Nanobody variants against ribosomal protein bS20

The starting design is a nanobody (VHH) that sits on helical surfaces and the C-terminal tail of small ribosomal subunit protein bS20 from Verrucomicrobiota. All structures and binding effects described here are computed, not measured.

Target: MPNTKSAERRMRNSERKRLRNRRVKSRLRSLKKKFLALVAAGKKDDAANALRDVTAALDKAAKTGVVHKATANRAKSRLALRLNQIA

Starting design: QVQLVESGGALVQPGGSLRLSCAASGFSSRISNLRWYRQAPGKEREWVAYIDSKFDFKSYEDSVKGRFTISRDDARNTVYLQMNSLKPEDTAVYYCAKGVGRPGEPPTLSWGQGTQVTVSS

In silico complex, binder last:
């Protein structure tokens, strides 16, 4: 029967963590989209700057456990490939 | 090796619509890093639209935003460019190009042969 206050605290803590992770992932999506828009427009120097921002955010997300390190490394490699394909 | 074939270019009146196709072969994953370019007579080739389904991303050059739509059909391995509200300045040869590359190799673009779009009043 002891599932009242302890369960409520666990639920509140899980909700706070979920919201934090959602915000980090939303920022990652925004940074990726900004980078890809610059790639598409052929703005190589601006895209290189944006890639540094995405890379830093991916590294931080991996360090804090929001994404797996292997996932972050794959994303960084795939994004860097796009920078080198600016026509 | 990636091969791209454009089709659907035609003569149309101003305000008309046209759908271009870019049939792609030589890869089996979702279409990524594919672009439409155009080249008007006497001008440099310019970017028009971009699609990368691996990042859930589409982007357009400013002068075509709201008029052109890039889309894909993975079952047919084909990318489309729907062009609405066409203007004489849209007259050009339209090319599709796909970024290709493997780890440890320089990335490159693979180009199609082009399809002519003429918007004439």
């Amino acid at each position: 029967m002891p599932n009242t206050k302890s369960a409520e605290r666990r639920m509140r803590n899980s909700e706070r963590k979920r919201l934090r992770n959602r915000r980090v992932k939303s920022r990652l999506r925004s940074l990726k989209k900004k980078f890809l828009a610059l790639v598409a427009a052929g703005k190589k120097d601006d895209a290189a700057n944006a890639l540094r921002d995405v890379t830093a955010a991916l590294d931080k997300a991996a360090k804090t456990g929001v994404v797996h390190k292997a996932t972050a490394n794959r994303a960084k490699s795939r994004l860097a490939l796009r920078l080198n394909q600016i026509a | 090796q990636v091969q791209l074939v454009e089709s659907g270019g035609a003569l149309v009146q101003p305000g008309g619509s046209l759908r271009l196709s870019c049939a792609a072969s030589g890869f089996s994953s979702r279409i990524s890093n594919l672009r439409w370019y155009r080249q008007a007579p006497g001008k440099e080739r310019e970017w028009v639209a971009y699609i990368d389904s691996k990042f859930d991303f589409k982007s357009y050059e400013d002068s075509v935003k709201g008029r052109f739509t890039i889309s894909r059909d993975d079952a047919r391995n084909t990318v489309y460019l729907q062009m609405n509200s066409l203007k004489p300045e849209d007259t050009a040869v339209y090319y599709c190009a796909k970024g290709v590359g493997r780890p440890g190799e320089p990335p490159t673009l693979s180009w199609g042969q082009g399809t002519q779009v003429t918007v004439s009043s």

Numbering is sequential along each chain, not by an antibody scheme. In the binder's CDR2, D52 forms a salt bridge with target R82, while F55 and F57 cover a patch around target L36. Binder W47 and Y50 rest on target A40. CDR1 hydrogen-bonds to target Q85, and CDR3 lies along target N84, Q85 and A87. This design is the first lead.

Round 1. The binder substitutions are D to F at position 52, which pairs with target R82, and P to S at position 107, which rests on target N84 and Q85. The prediction flags a large affinity loss, and the start remains the current lead. No reliable pose emerges; the missing salt bridge is a plausible cause, although either substitution could contribute.

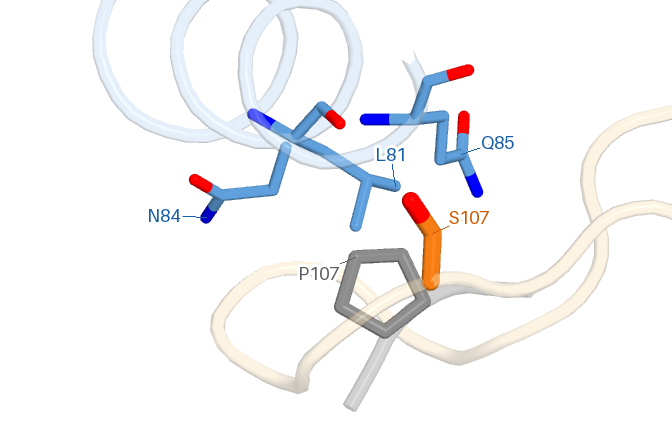
P to S at position 107, overlaid on the earlier pose, with the old side chain gray, the new orange, and target L81, N84 and Q85 blue. Each close-up shows one of several predicted models, with close polar atoms joined by dashes; the text goes by what most predictions agree on, which may be fewer bonds.

Round 2. G to K at position 101 alters a CDR3 residue that grazes target L81 and Q85. The variant is classed as roughly neutral for predicted affinity and is not kept. The lysine lies against target L81 and framework Y37 reaches target A87, apparently with little net benefit.

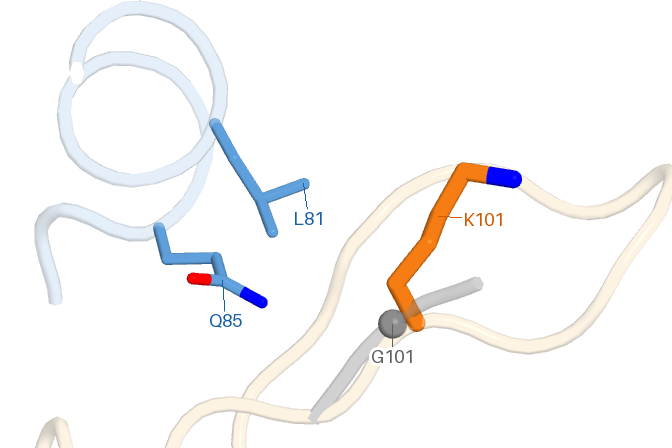
G to K at position 101, with target L81 and Q85.

Round 3. N to A at position 33 accompanies D to W at position 52. Both original residues contact target R82, and N33 also hydrogen-bonds to target Q85. Predicted binding is far weaker than the current lead's, with no dependable pose. Neither new side chain can replace the original polar interactions, which may explain the loss.

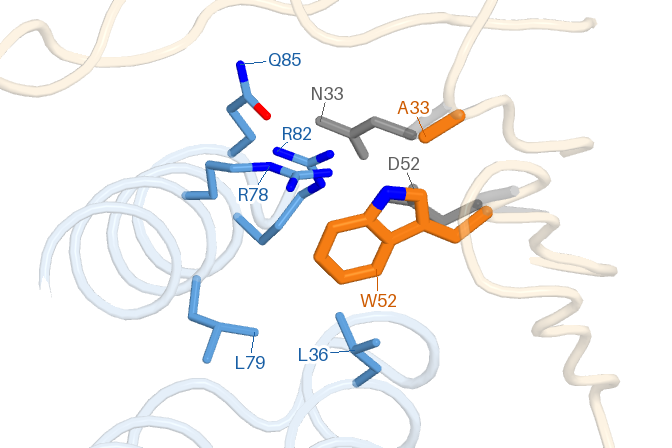
N to A at position 33 and D to W at position 52, overlaid on the earlier pose near target R82 and Q85.

Round 4. The substitutions are N to L at position 33, which contacts target R82 and Q85, and S to D at position 59, which skims target A37 and A40. The variant gains predicted affinity and becomes the current lead. Binder L33 and D52 both press against target R82, and binder R35 hydrogen-bonds to the target's V39 backbone. Binder positions 33 and 100 lose their hydrogen bonds to target Q85, while D59 stays peripheral. Leucine may suit the arginine's aliphatic stem, but neither substitution is tested alone.

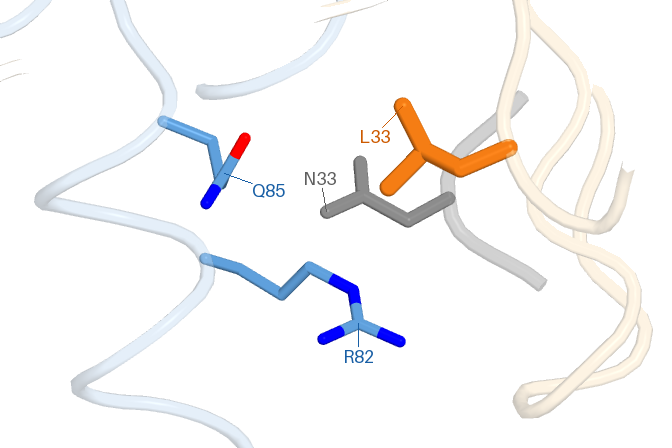
N to L at position 33, with target R82 and Q85.

Round 5. D to I at position 52 replaces the partner of target R82, and D to W at position 59 replaces a light contact with target A37 and A40. Relative to the current lead, the pair sharply lowers predicted affinity. No clear pose results; lost charge pairing or added bulk could be responsible.

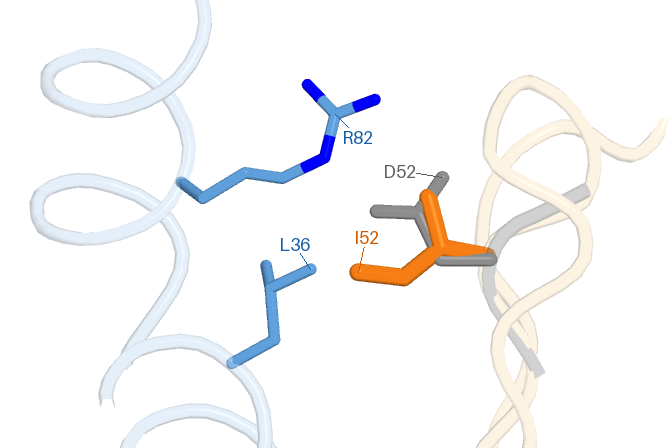
D to I at position 52, overlaid on the earlier pose near target L36 and R82.

Round 6. Y to W at position 50 comes with F to Y at position 57. The old rings rest on target A40 and on target K33, L36 and A37, respectively. The calculation flags a large affinity loss, so the current lead stays. The variant cannot be placed reliably, perhaps because larger rings fit poorly against this helix.

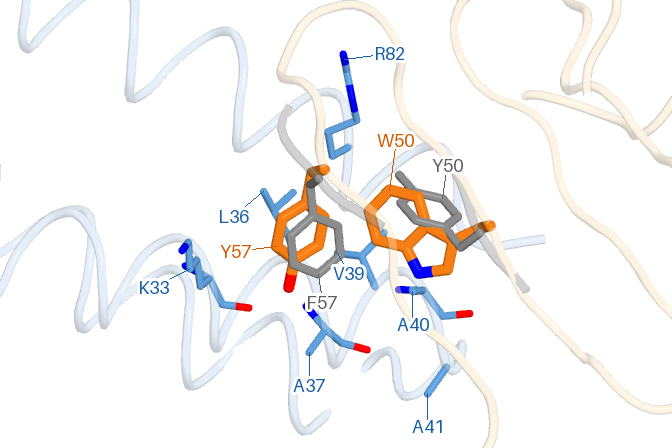
Y to W at position 50 and F to Y at position 57, overlaid on the earlier pose near target K33, L36 and A40.

Round 7. The substitutions are R to D at position 35, which hydrogen-bonds to the target's V39 backbone, and P to L at position 107, which touches target N84. The variant is predicted to be strongly affinity-reducing and is dropped. Its pose is unresolved. One possible reason is that aspartate cannot donate a hydrogen bond to a backbone carbonyl.

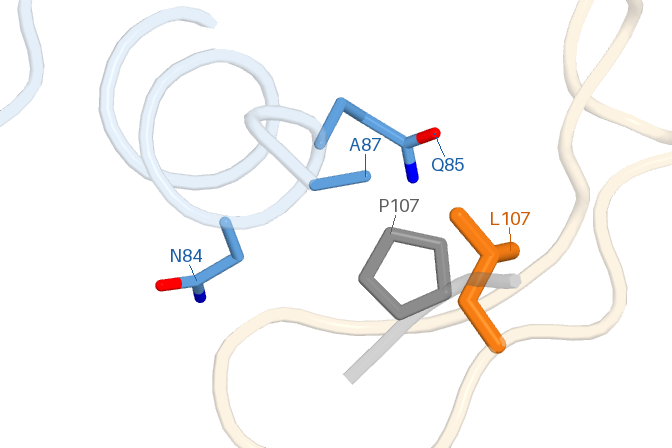
P to L at position 107, overlaid on the earlier pose near target N84, Q85 and A87.

Round 8. Y to W at position 50, against target A40, is paired with G to S at position 99, which brushes target Q85. Modelled binding is far weaker than the current lead's, and no convincing pose appears. The tryptophan shared with round 6 is the likelier cause, though it is not isolated.

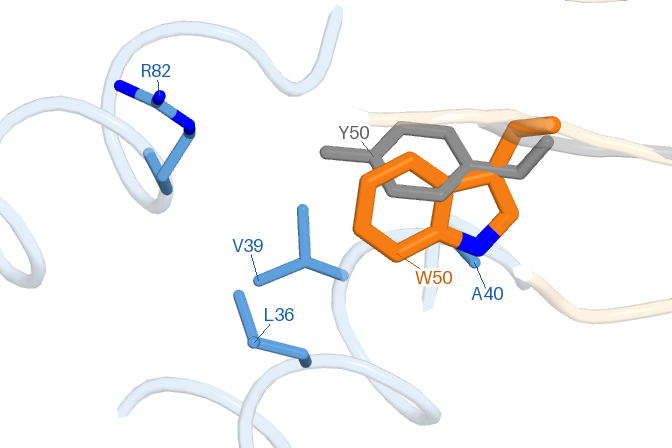
Y to W at position 50, overlaid on the earlier pose near target V39 and A40.

Round 9. R to Y at position 35 changes the donor to the target's V39 backbone, and K to F at position 54 changes a marginal neighbour of target R78 and R82. The variant loses much predicted affinity and is set aside. With no trustworthy pose the cause is uncertain, but a rigid tyrosine may not reproduce arginine's hydrogen bonding.

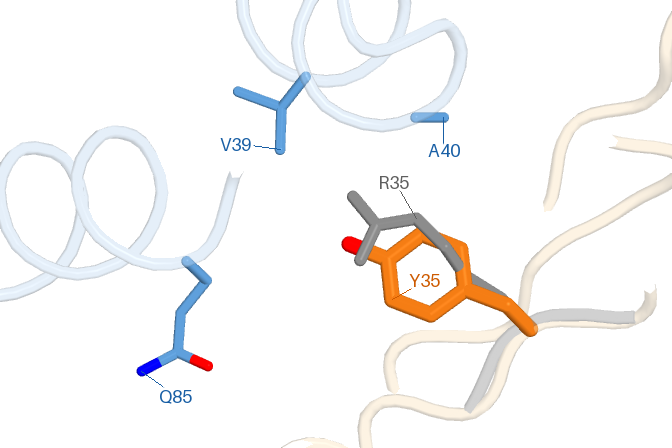
R to Y at position 35, overlaid on the earlier pose near target V39, A40 and Q85.

Round 10. K to D at position 54 accompanies G to A at position 99. The lysine only grazes target R78 and R82, and the glycine target Q85. Against the current lead, the pair raises predicted affinity, and both substitutions are carried forward. Binder D54 forms a salt bridge with target R82 and a backbone hydrogen bond to target R78, while A99 settles against target Q85. Reversing the charge beside these arginines probably helps, and the added methyl group may too.

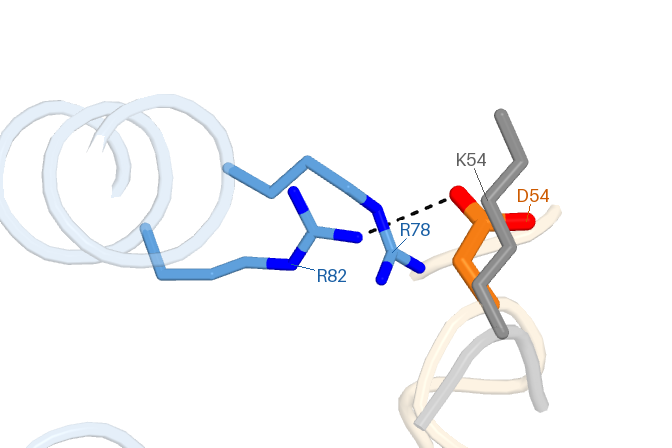
K to D at position 54, with target R78 and R82.

Round 11. The substitutions are L to E at position 33, which lies against target R82 and Q85, and Y to W at position 50, on target A40. A large affinity loss is flagged in the prediction, and the current lead stands. No pose is well defined. The recurring tryptophan is again suspect, so little can be concluded about the glutamate.

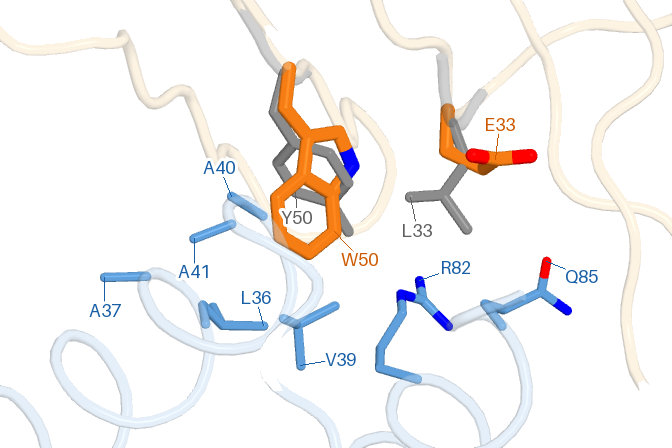
L to E at position 33 and Y to W at position 50, overlaid on the earlier pose near target A40, R82 and Q85.

Round 12. D to S at position 52, a salt-bridge partner of target R82, comes with P to H at position 107, which touches target N84 and A87. Computation classes the variant as strongly affinity-reducing, and it is not kept. Binder H107 contacts target N84 and Q85 and forms a main-chain hydrogen bond with the former, but S52 hardly reaches target R82. Other contacts shift, and binder F55 leaves target L36. The new interactions seem not to offset the lost salt bridge.

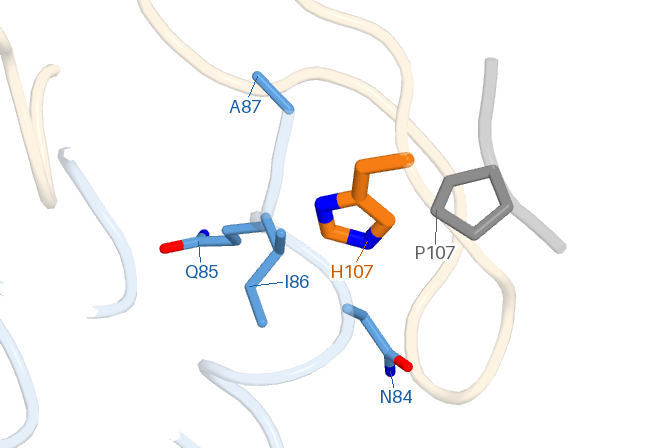
P to H at position 107, with target N84, Q85, I86 and A87.

Round 13. L to N at position 109 alters a CDR3 residue resting on target A87. Predicted binding is stronger, and the variant becomes the current lead. Asparagine touches the same residue, so the contacts do not explain the gain. A polar side chain may simply suit the target's chain end better.

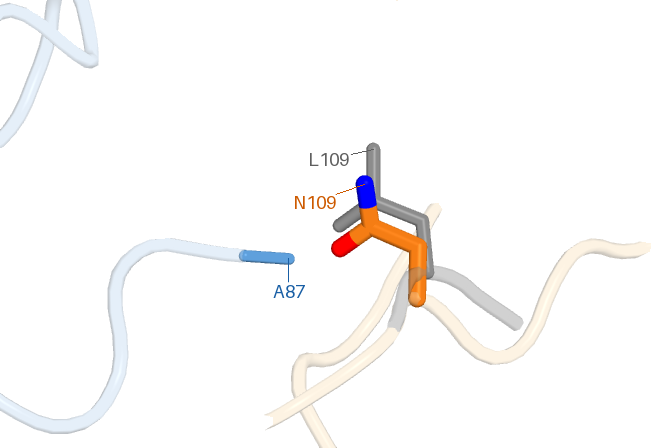
L to N at position 109, with target A87.

Round 14. L to P at position 33, against target R82, is paired with V to E at position 100, which has no persistent target contact. The variant loses a great deal of predicted affinity relative to the current lead. The binder adopts a different pose, in which neither new residue steadily touches the target. Proline may distort CDR1, although the added charge could also matter.

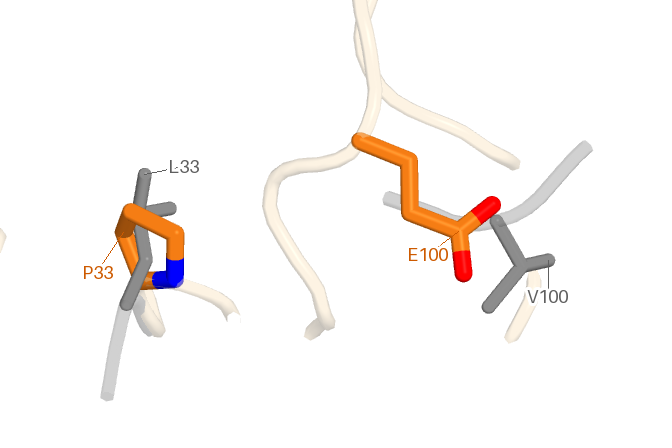
L to P at position 33 and V to E at position 100, with the old binder overlaid on the new pose.

Round 15. F to W at position 55 changes a ring lodged among target K32, L36, R78, L79 and R82. Compared with the current lead, this greatly lowers predicted affinity. Tryptophan keeps most of those neighbours but trades target K32 for A75, and binder F57 loses target K33. The site appears to fit phenylalanine closely, with a larger ring disturbing the surrounding packing.

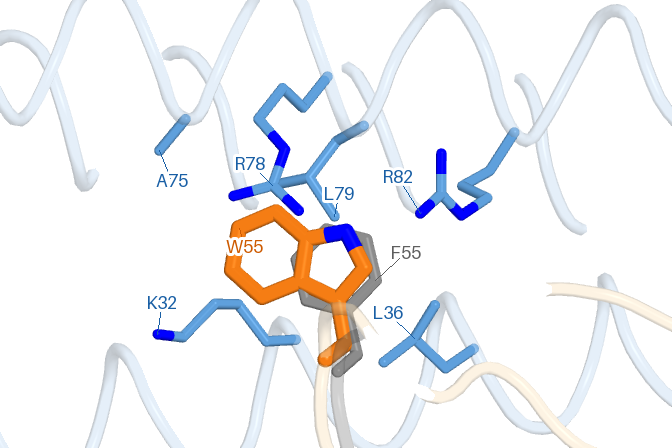
F to W at position 55, with target K32, L36, A75, R78, L79 and R82.

Round 16. Y to H at position 50, on target A40, accompanies F to Y at position 55, in the site around target L36 and L79. The prediction flags a large affinity loss, leaving the current lead in place. Histidine keeps its contact, but Y55 loses target K32 and R78, and binder D54 exchanges its backbone hydrogen bond to target R78 for a salt bridge. The hydroxyl may fit poorly among nonpolar neighbours, though histidine could share the blame.

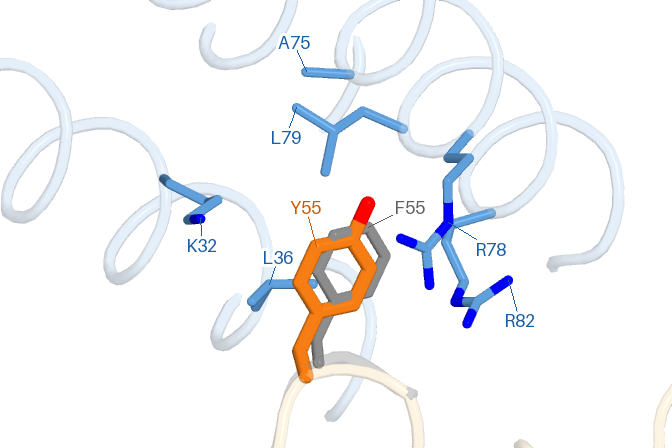
F to Y at position 55, with target K32, L36, R78, L79 and R82.

Round 17. The substitutions are R to N at position 35, which hydrogen-bonds to the backbone of target V39 and A40, and D to T at position 52, which pairs with target R82. The predicted class is strongly affinity-reducing, and the variant is dropped. No credible pose forms, plausibly because asparagine lacks the reach and threonine the charge.

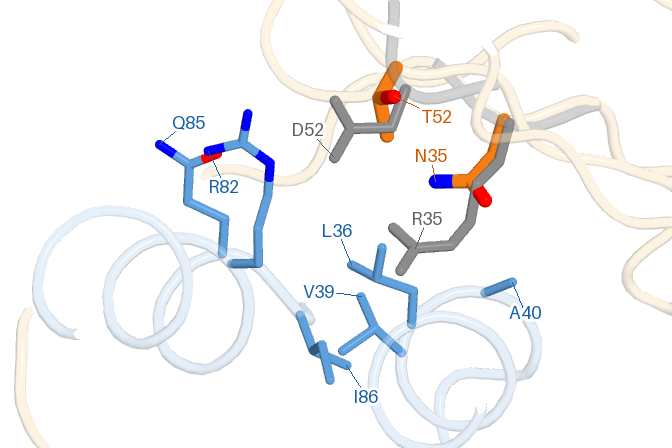
R to N at position 35 and D to T at position 52, overlaid on the earlier pose near target V39, A40 and R82.

Round 18. D to F at position 59 comes with T to M at position 108. The aspartate skims target A37 and A40, and the threonine target A87. Predicted binding is weaker than the current lead's. Binder F59 contacts target K33, L36, A37 and A40, while M108 stays marginal. However, hydrogen bonds from binder W47 to target A40 and from binder D54 to target R78 disappear, suggesting that the new packing displaces more useful interactions.

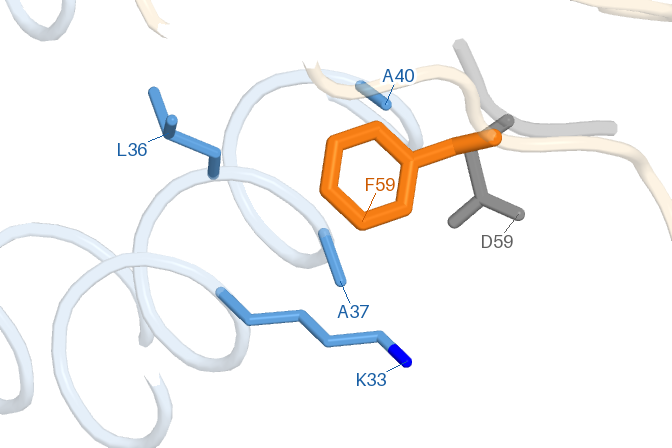
D to F at position 59, with target K33, L36, A37 and A40.

Round 19. R to W at position 35 replaces the donor to target V39 and A40, and Y to L at position 50 replaces a ring on target A40. The variant loses much of the current lead's predicted affinity. Its placement is uncertain; both substitutions may weaken the hold on the same helix end.

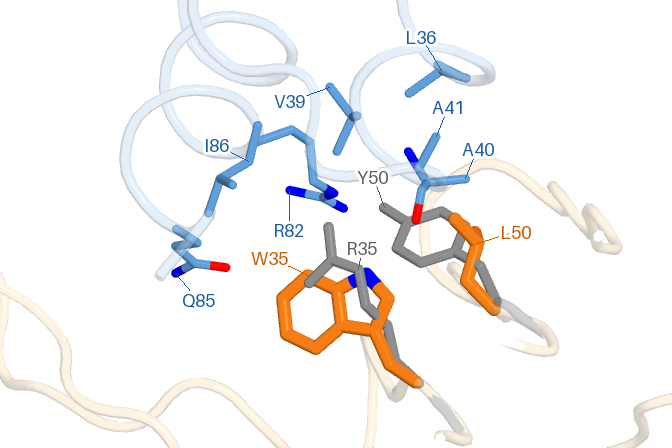
R to W at position 35 and Y to L at position 50, overlaid on the earlier pose near target V39, A40 and A41.

The best design is the lead from round 13, carrying L33, D54, D59, A99 and N109. Its interface is confidently modelled, and its predicted binding is far better than the start's.

Final design: QVQLVESGGALVQPGGSLRLSCAASGFSSRISLLRWYRQAPGKEREWVAYIDSDFDFKDYEDSVKGRFTISRDDARNTVYLQMNSLKPEDTAVYYCAKAVGRPGEPPTNSWGQGTQVTVSS

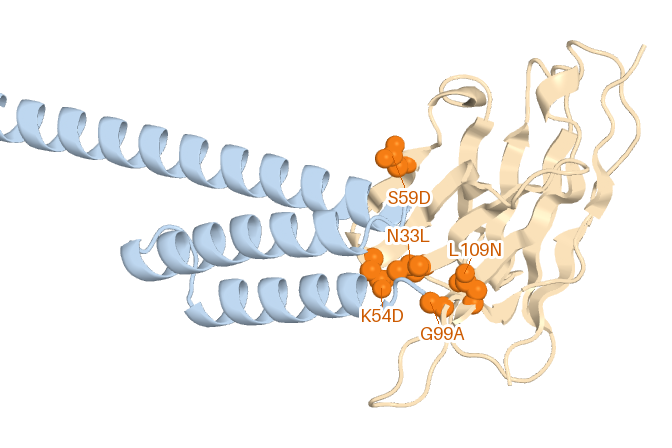
The final complex, with the target pale blue, the binder pale orange and side chains that differ from the start as orange spheres.

The predictions favor a binder that surrounds target R82, with aspartates at positions 52 and 54 to pair with its charge and leucine at 33 to lie against it. Binder position 55 prefers phenylalanine in the site around target L36 and L79, with F57 alongside. Near target V39 and A40, the favored arrangement is a long hydrogen-bond donor, R35, supported by the aromatic W47 and Y50. Along the target's tail, the best design uses a small A99, P107 and a polar N109.

The predictions disfavor enlarging binder F55, which is shown directly for tryptophan. Every variant replacing R35, Y50 or D52 also fares far worse, as does the one with proline at 33, although each carries a second substitution. Extra contacts at the rim, as at binder positions 59 and 101, bring no predicted gain in the variants tried.